Biochemist: The target is an HPt domain-containing protein from Arthrobacter: MTVTMLPLVCTATLHSLEESLDGEQALCRSFVCRYVDMWPQRFNRICDAVTTGQKDDAMDAALSLRSSSMMVGAARLGELATDLIRSLEGGCPGAAAKTLPALQLCGNQTAYHLKTSYVNAA

The starting minibinder is: RVKEEVEELFERILRRVSRHASERTVRELRAAFSFFREVFLPSGSPNAETIPLRVVLRFLRAL

Here is the predicted structure of the unmutated complex.
């Protein structure tokens, strides 16, 4: 319910990632660029698993999305991934599928923002 | 060869964590390792063994 209050990207987390890479900004941009480029495939995996009832595959994909989103500072997308995980654990039919439109929109916005504001800004 | 050393480290971390952590925590750790493989295995990144692991470990400390 508070997900729309989170920023798409937390810049402090991006700075922390750069620090973890010994200040190598070009390398950090490459890492984030890979995250951005993987988004369409990651969403398709989640969507396919959820809509075909492959709960374990959906859970694995959602956990991977959450962890990678936390690494690059994609705070809003990470929280939506957490919501998806909770829906999958709840076992209510259709609950996970109802989260997919918001997940897609947020992921597209996040990928565009990271690409234009961080990856291409150098 | 470097890939084999990184995989052995992942297995050792997983084994240690699984003794005391919830199944969900172990599953999330496996998902983080899977993301690392996807980022670095297709391209043959020159820094795959050191930099990705530090990023994964930083994430794990935040848990």
């Amino acid at each position: 319910m508070t997900v729309t209050m989170l920023p798409l990207v937390c810049t402090a987390t991006l700075h922390s990632l750069e620090e973890s890479l010994d200040g190598e900004q070009a390398l950090c941009r490459s890492f984030v660029c890979r995250y951005v480029d993987m988004w369409p495939q990651r969403f398709n995996r989640i969507c396919d698993a959820v809509t075909t009832g492959q709960k374990d595959d959906a859970m694995d994909a959602a956990l991977s999305l959450r962890s990678s989103s936390m690494m690059v500072g994609a705070a809003r997308l990470g929280e939506l991934a957490t919501d998806l995980i909770r829906s999958l654990e709840g076992g209510c039919p259709g609950a996970a599928a109802k989260t997919l439109p918001a997940l897609q929109l947020c992921g597209n916005q996040t990928a565009y923002h990271l690409k234009t504001s961080y990856v291409n800004a150098a | 060869r470097v890939k084999e050393e990184v995989e052995e480290l992942f297995e050792r971390i997983l084994r240690r964590v699984s003794r005391h952590a919830s199944e969900r925590t172990v599953r999330e750790l496996r998902a983080a390792f899977s993301f690392f493989r996807e980022v670095f295995l297709p391209s043959g990144s020159p820094n795959a063994e050191t930099i990705p692991l530090r990023v994964v470990l930083r994430f794990l400390r935040a848990l």

Structural biologist: Every structure and binding change we discuss is a computational prediction, not an observation.

Biochemist: Is the design with binder swaps S34D, F36T and T50R a poorer binder than the start?

Structural biologist: No, it is predicted to bind better, and it becomes the working design. The start has no reliable placement on the target. Now T36, on the binder's second helix, rests against target F31, while D34 on that helix and R50 on the third make no lasting contact. No single swap can take the credit.

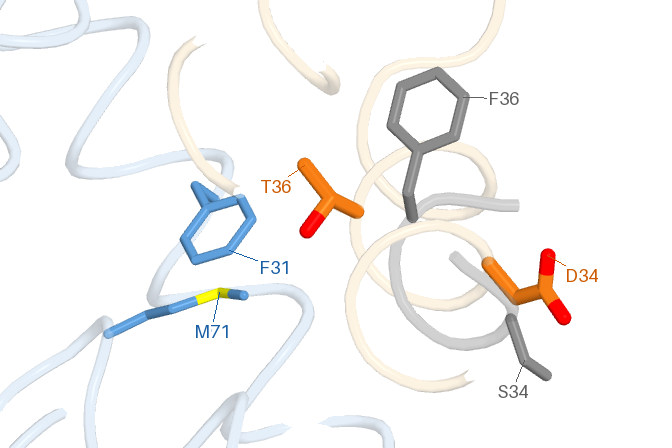
Binder swaps F36T and S34D near target F31 and M71, with old side chains gray, new ones orange and target residues blue. Dashes in these pictures mark polar contacts in a single prediction; the text counts only contacts that most of the models share.

Biochemist: If we adopt R27Q, F40P and L63P, are they worth keeping?

Structural biologist: No, predicted binding declines sharply, and the placement becomes uncertain. On the second helix, binder R27 forms salt bridges with target D56 and D60 and lies against target M59 and L63, while binder F40 meets target F31. Glutamine lacks the charge, and proline may distort the helix. The binder's terminal L63 has no stable contact to lose.

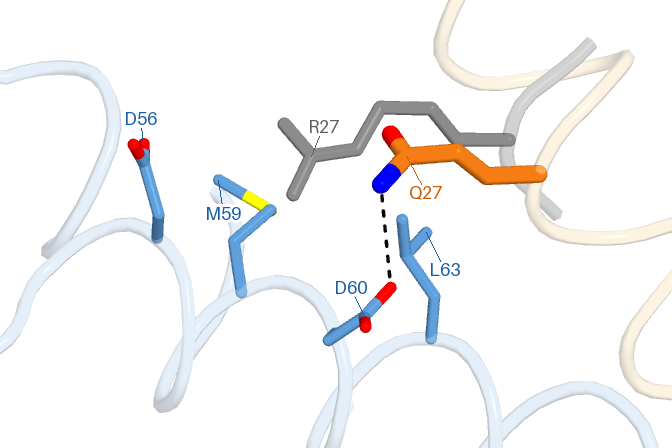
Binder swap R27Q with target D56, M59, D60 and L63.

Biochemist: True or false: the R24D, F35M, F59Y design binds about as well as the working design?

Structural biologist: False; it is predicted to bind worse. At binder position 24, a salt bridge to target E89 gives way to neighboring negative charges. Binder M35, also on the second helix, loses phenylalanine's contacts with target M38 and R42, and Y59 on the third loses target M71. Any of these could contribute.

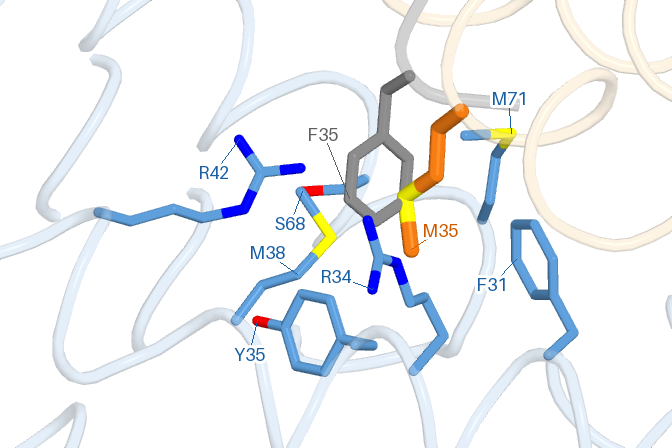
Binder swap F35M with target F31, Y35, M38, R42 and S68.

Biochemist: Is R54Y harmful or helpful to the complex?

Structural biologist: Harmful, by the prediction, and the binder's position becomes doubtful. R54, on its third helix, makes a salt bridge with D22 in a target loop. Tyrosine is uncharged, so losing that pairing is the likely cause.

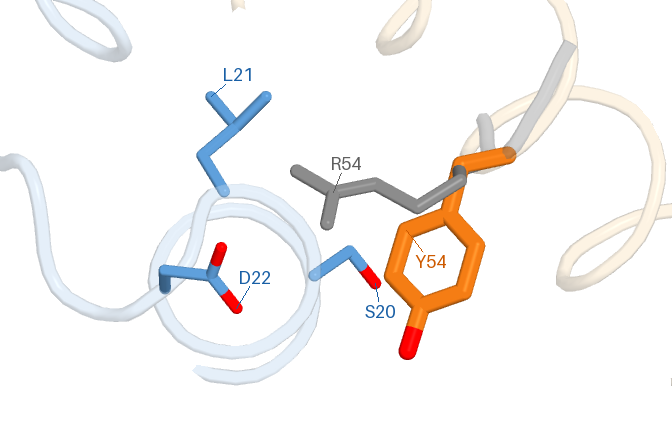
Binder swap R54Y with target S20, L21 and D22.

Biochemist: Is the R27I, A32Q, F40I design worth synthesizing for tighter binding?

Structural biologist: No, it is expected to bind much worse, with no dependable arrangement on the target. Isoleucine cannot replace binder R27's salt bridges. Binder A32, on the same helix, only grazes target S67 and M71, where glutamine might be crowded, and I40 removes the ring that meets target F31.

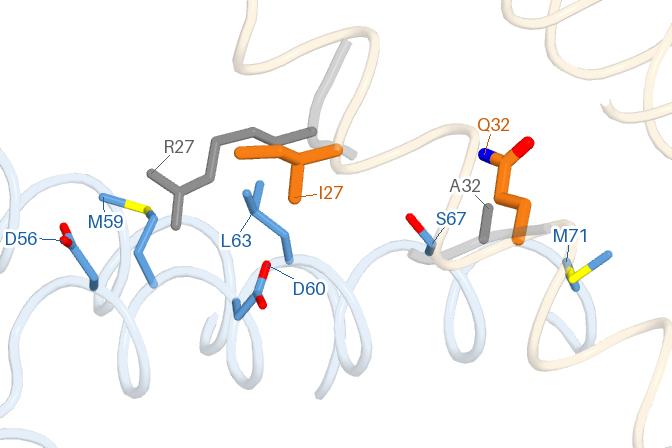
Binder swaps R27I and A32Q with target D56, D60, L63, S67 and M71.

Biochemist: Does E28R with F40T make a poorer binder than the working design?

Structural biologist: Yes, far poorer in the prediction, and the docking is unclear. Binder E28, on the second helix, lies against target L63 and S67 and pairs with target R66. Arginine there would face a like charge, and threonine at 40 offers target F31 less hydrophobic surface.

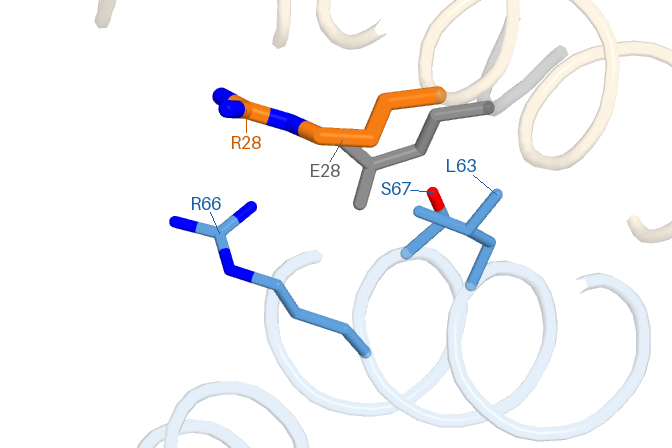
Binder swap E28R with target L63, R66 and S67.

Biochemist: Would F35Y and R58N be worth keeping if adopted?

Structural biologist: No, modelled binding declines. The binder's new tyrosine keeps most of phenylalanine's neighbors, reaches target M71 and hydrogen-bonds to the backbone of target Y35. Binder N58, on the third helix, stays against target S20 and adds a hydrogen bond to target S16. These contacts don't explain the decline.

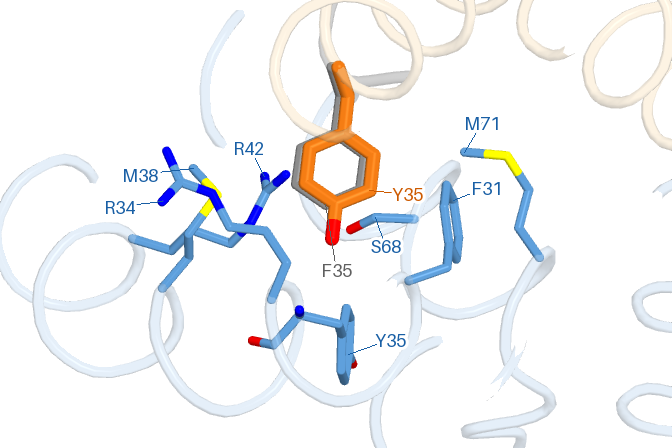
Binder swap F35Y with target F31, Y35, M38, R42, S68 and M71.

Biochemist: I claim the F40L, R58H design and the working design bind about equally. True or false?

Structural biologist: True, as predicted. Binder L40 preserves the hydrophobic contact with target F31, while H58 gives up arginine's contact with target S20 and finds no regular partner. The working design stays as it is.

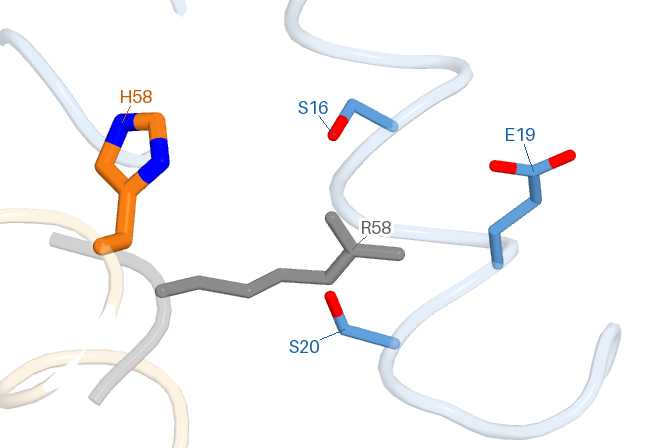
Binder swap R58H with target S16, E19 and S20.

Biochemist: Are E28H and A32K harmful or helpful together?

Structural biologist: They are predicted to be very harmful, leaving no trustworthy picture of the complex. Histidine removes the binder's negative charge opposite target R66, and lysine puts a long, charged side chain where alanine skims target S67 and M71. Either could be responsible.

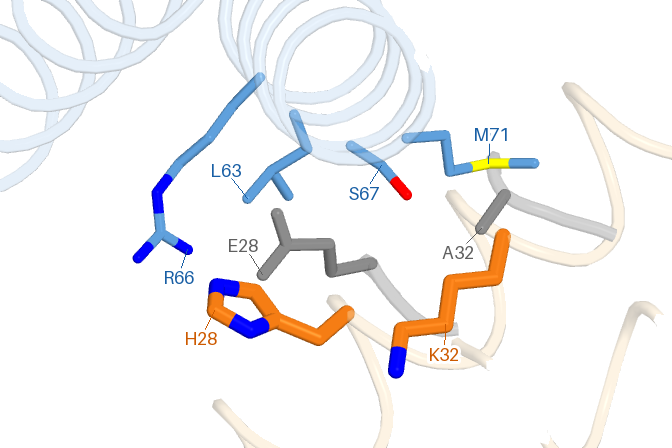
Binder swaps E28H and A32K with target L63, R66, S67 and M71.

Biochemist: For tighter binding, should I synthesize the R27A, E28L, R58T design?

Structural biologist: No, it is expected to bind worse. Binder A27 and L28 still touch target L63, but the salt bridges to target D56, D60 and R66 are gone. Binder T58 hydrogen-bonds to target S20, and binder A32 and F35 settle against target M71, apparently too little to compensate.

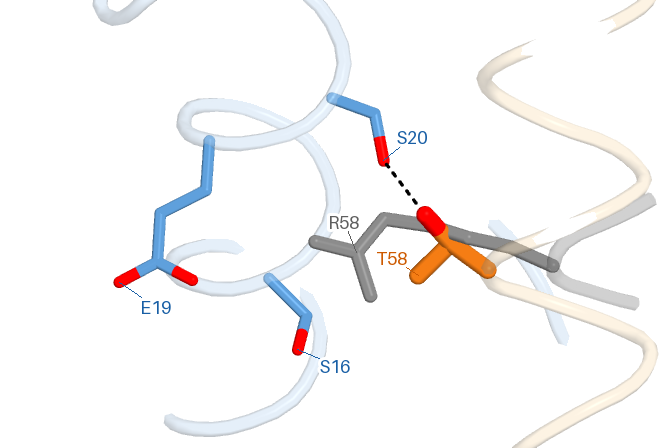
Binder swap R58T with target S16, E19 and S20.

Biochemist: Is the design with R58H alone a poorer binder than the working design?

Structural biologist: No, it is predicted to bind far better, and it is our new working design. Where arginine leans on target S20, histidine nestles against target S16, L17 and M71 and hydrogen-bonds to the M71 backbone. The binder's L63 also reaches target M70. A compact, polar ring seems to suit this spot, though the contacts don't reveal why it fails to settle there alongside F40L.

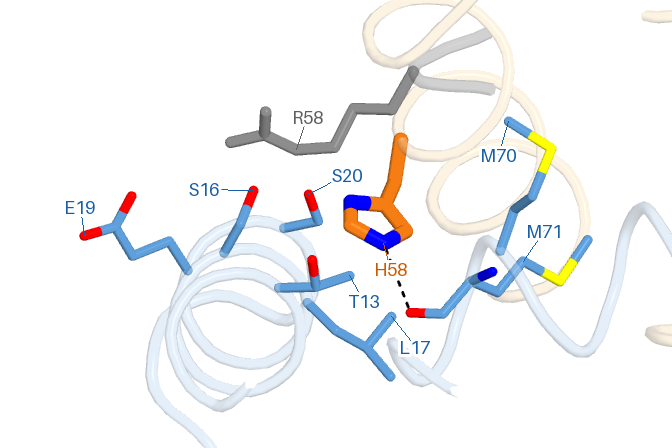
Binder swap R58H with target S16, L17, S20, M70 and M71.

Biochemist: If A31H and I51F go in, are they worth keeping?

Structural biologist: Yes, predicted binding improves, so both enter the working design. Binder H31, on the second helix, keeps alanine's contacts with target L63 and S64 and adds a hydrogen bond to target D60. On the third helix, F51 extends isoleucine's contact with target L27 to target L21. Binder E38 gains a salt bridge to target R34, although binder R27 loses target M59. Both larger side chains may fill space usefully, but their shares are unknown.

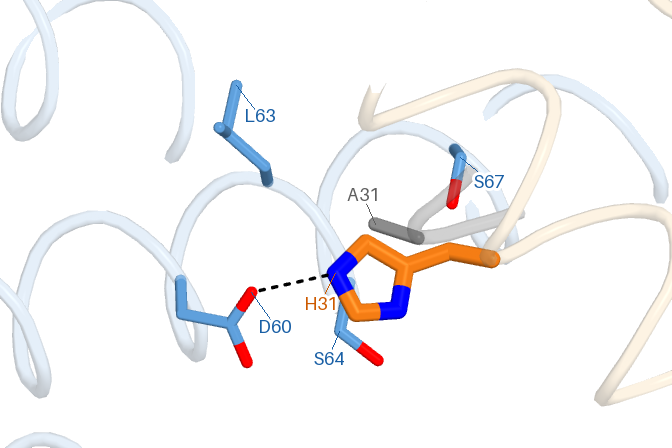
Binder swap A31H with target D60, L63, S64 and S67.

Biochemist: True or false: the S45A, F51K design roughly matches the working design in binding?

Structural biologist: False; it is computed to bind far worse. That is despite binder A45, on the third helix, newly touching target L27, and K51 forming salt bridges with target D22 and E24. Lysine still lies against target L21 and L27, which probably prefer a hydrophobic ring. Binder V55 also slips off target F31 and M71.

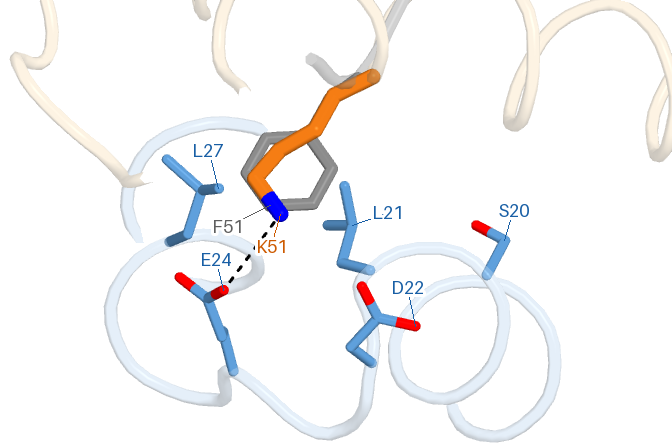
Binder swap F51K with target L21, D22, E24 and L27.

Biochemist: Is F35H by itself harmful or helpful?

Structural biologist: Very harmful, the prediction says. Binder F35 sits among target F31, R34, Y35, M38 and S68. Histidine reaches target M71 and hydrogen-bonds to target R42, but loses target R34 and Y35. The bonds from binder H31 to target D60 and binder E38 to target R34 also vanish. This largely hydrophobic site seems ill suited to a smaller, polar ring.

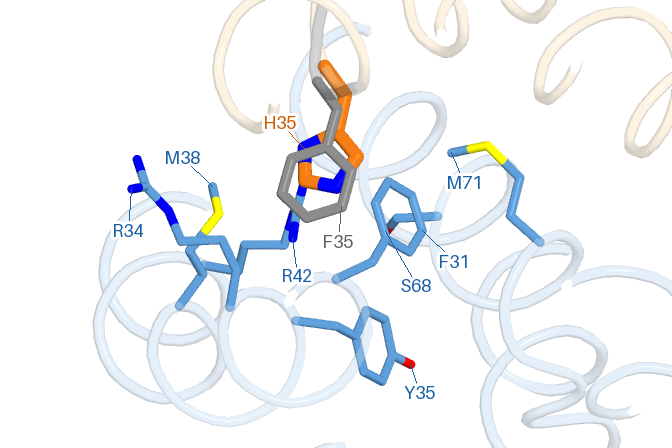
Binder swap F35H with target F31, R34, Y35, M38 and R42.

Biochemist: Is the E38D, A62Q design worth making if I want tighter binding?

Structural biologist: Likely yes; it is predicted to bind better and takes over as the working design. On the second helix, binder D38 trades glutamate's salt bridge with target R34 for a backbone hydrogen bond to that residue. At the end of the third, alanine only brushes target M70, whereas Q62 lies against it and hydrogen-bonds to its backbone. The extra reach may help, but neither swap is tested alone.

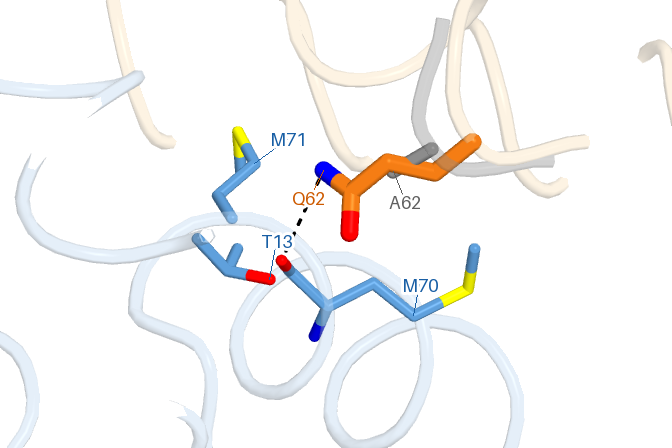
Binder swap A62Q with target T13, M70 and M71.

Biochemist: Do E28N, F59M and L63F give a poorer binder than the working design?

Structural biologist: Yes, a much poorer one in the prediction. Binder N28 keeps target S67 but loses target L63 and the salt bridge to R66, and binder R27 lets go of target D56. Binder M59 retains target S67, M70 and M71, and binder F63 retains target M70. That makes position 28 the chief suspect, without proving it.

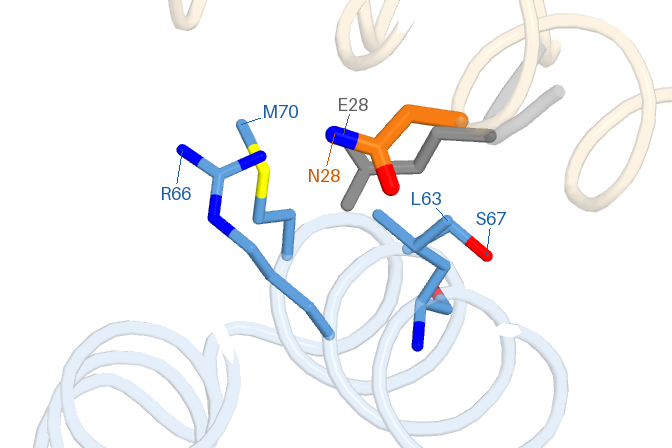
Binder swap E28N with target L63, R66, S67 and M70.

Biochemist: Would F40L on its own be worth keeping?

Structural biologist: Not especially; predicted binding barely changes, so F40 stays. Leucine keeps phenylalanine's contacts with target L21 and F31 and adds target L27. Binder R54 gains a hydrogen bond to the backbone of target E19, while binder D38 loses its bond to target R34. Position 40 apparently doesn't need a ring.

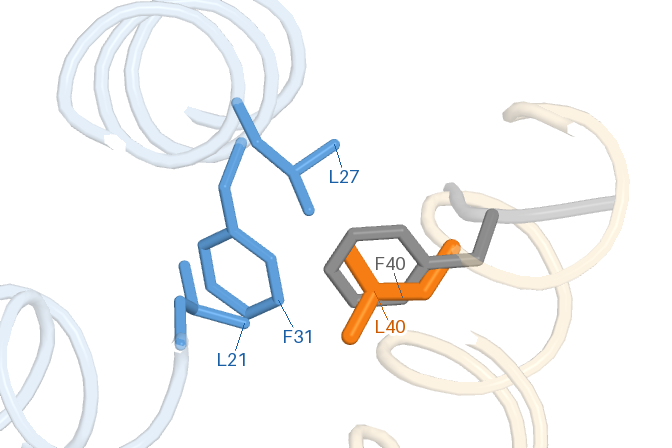
Binder swap F40L with target L21, L27 and F31.

Biochemist: Suppose I say the F35H, F51K design binds about as well as the working design. True or false?

Structural biologist: False; it is predicted to bind far worse. Binder H35 again loses target R34 and Y35 while bonding to target R42. Binder K51 pairs with target D22 and E24, but binder R50 loses its own bridge to D22. The new polar contacts seem a poor exchange for the phenylalanines.

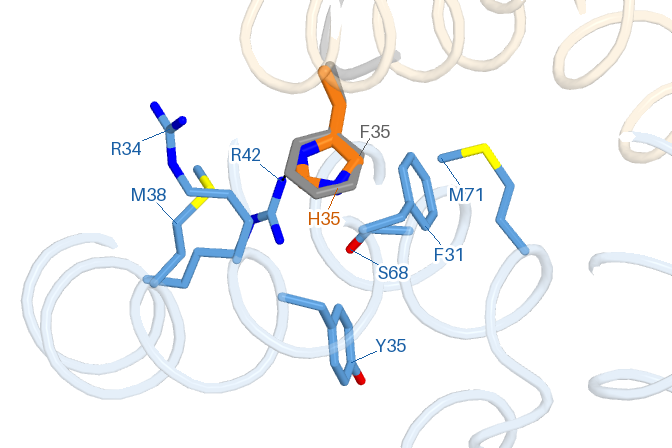
Binder swap F35H with target F31, R34, Y35, M38 and R42.

Biochemist: Is F35H with E49T harmful or helpful?

Structural biologist: Harmful, as modelled. Binder H35 touches target F31, M38 and M71 but loses target R34, Y35 and S68, and binder D38's hydrogen bond disappears. Position 49, on the third helix, has no persistent contact as glutamate or threonine, so histidine is the likelier cause.

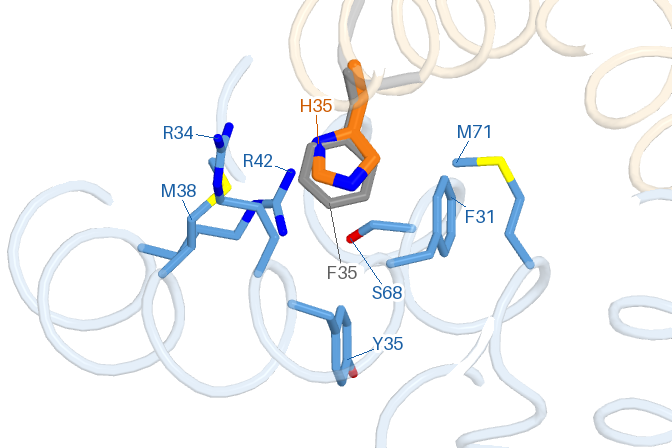
Binder swap F35H with target F31, R34, Y35, M38, S68 and M71.

Biochemist: Which design is best overall?

Structural biologist: The one carrying A31H, S34D, F36T, E38D, T50R, I51F, R58H and A62Q. It is predicted to bind far better than the start, with a confidently modelled interface. Its sequence is: RVKEEVEELFERILRRVSRHASERTVRELRHAFDFTRDVFLPSGSPNAERFPLRVVLHFLRQL

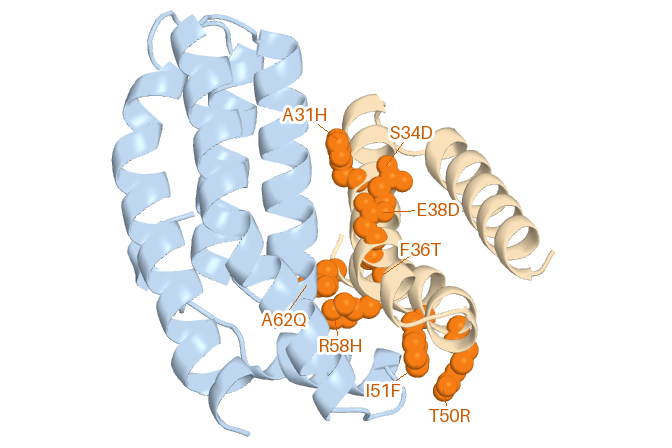
The whole final complex, with the target pale blue, the binder pale orange and side chains that differ from the start as orange spheres.

Biochemist: So what does this target want from a binder?

Structural biologist: The predictions favor a hydrophobic center flanked by matched charges. In the center, they favor binder F35 against target F31, Y35 and M38, and F51 against target L21 and L27. Binder V55 and F59 cover target M71, with a small A32 alongside, and position 40 accepts phenylalanine or leucine.

Around that, they favor binder R24 opposite target E89, R27 opposite target D56 and D60, E28 opposite target R66, and R50 and R54 opposite target D22. Histidine at binder position 58, fitted against target S16, L17 and M71, gives the clearest predicted gain from a single swap. Binder H31 near target D60 and Q62 on target M70 also look favorable, though each arrives with another swap.

The predictions argue against removing or reversing those charges, enlarging A32, or putting polar side chains at 35 and 51, even when they bring new hydrogen bonds or salt bridges. Of these warnings, only F35H and R54Y rest on single swaps; the others are inferred from combinations.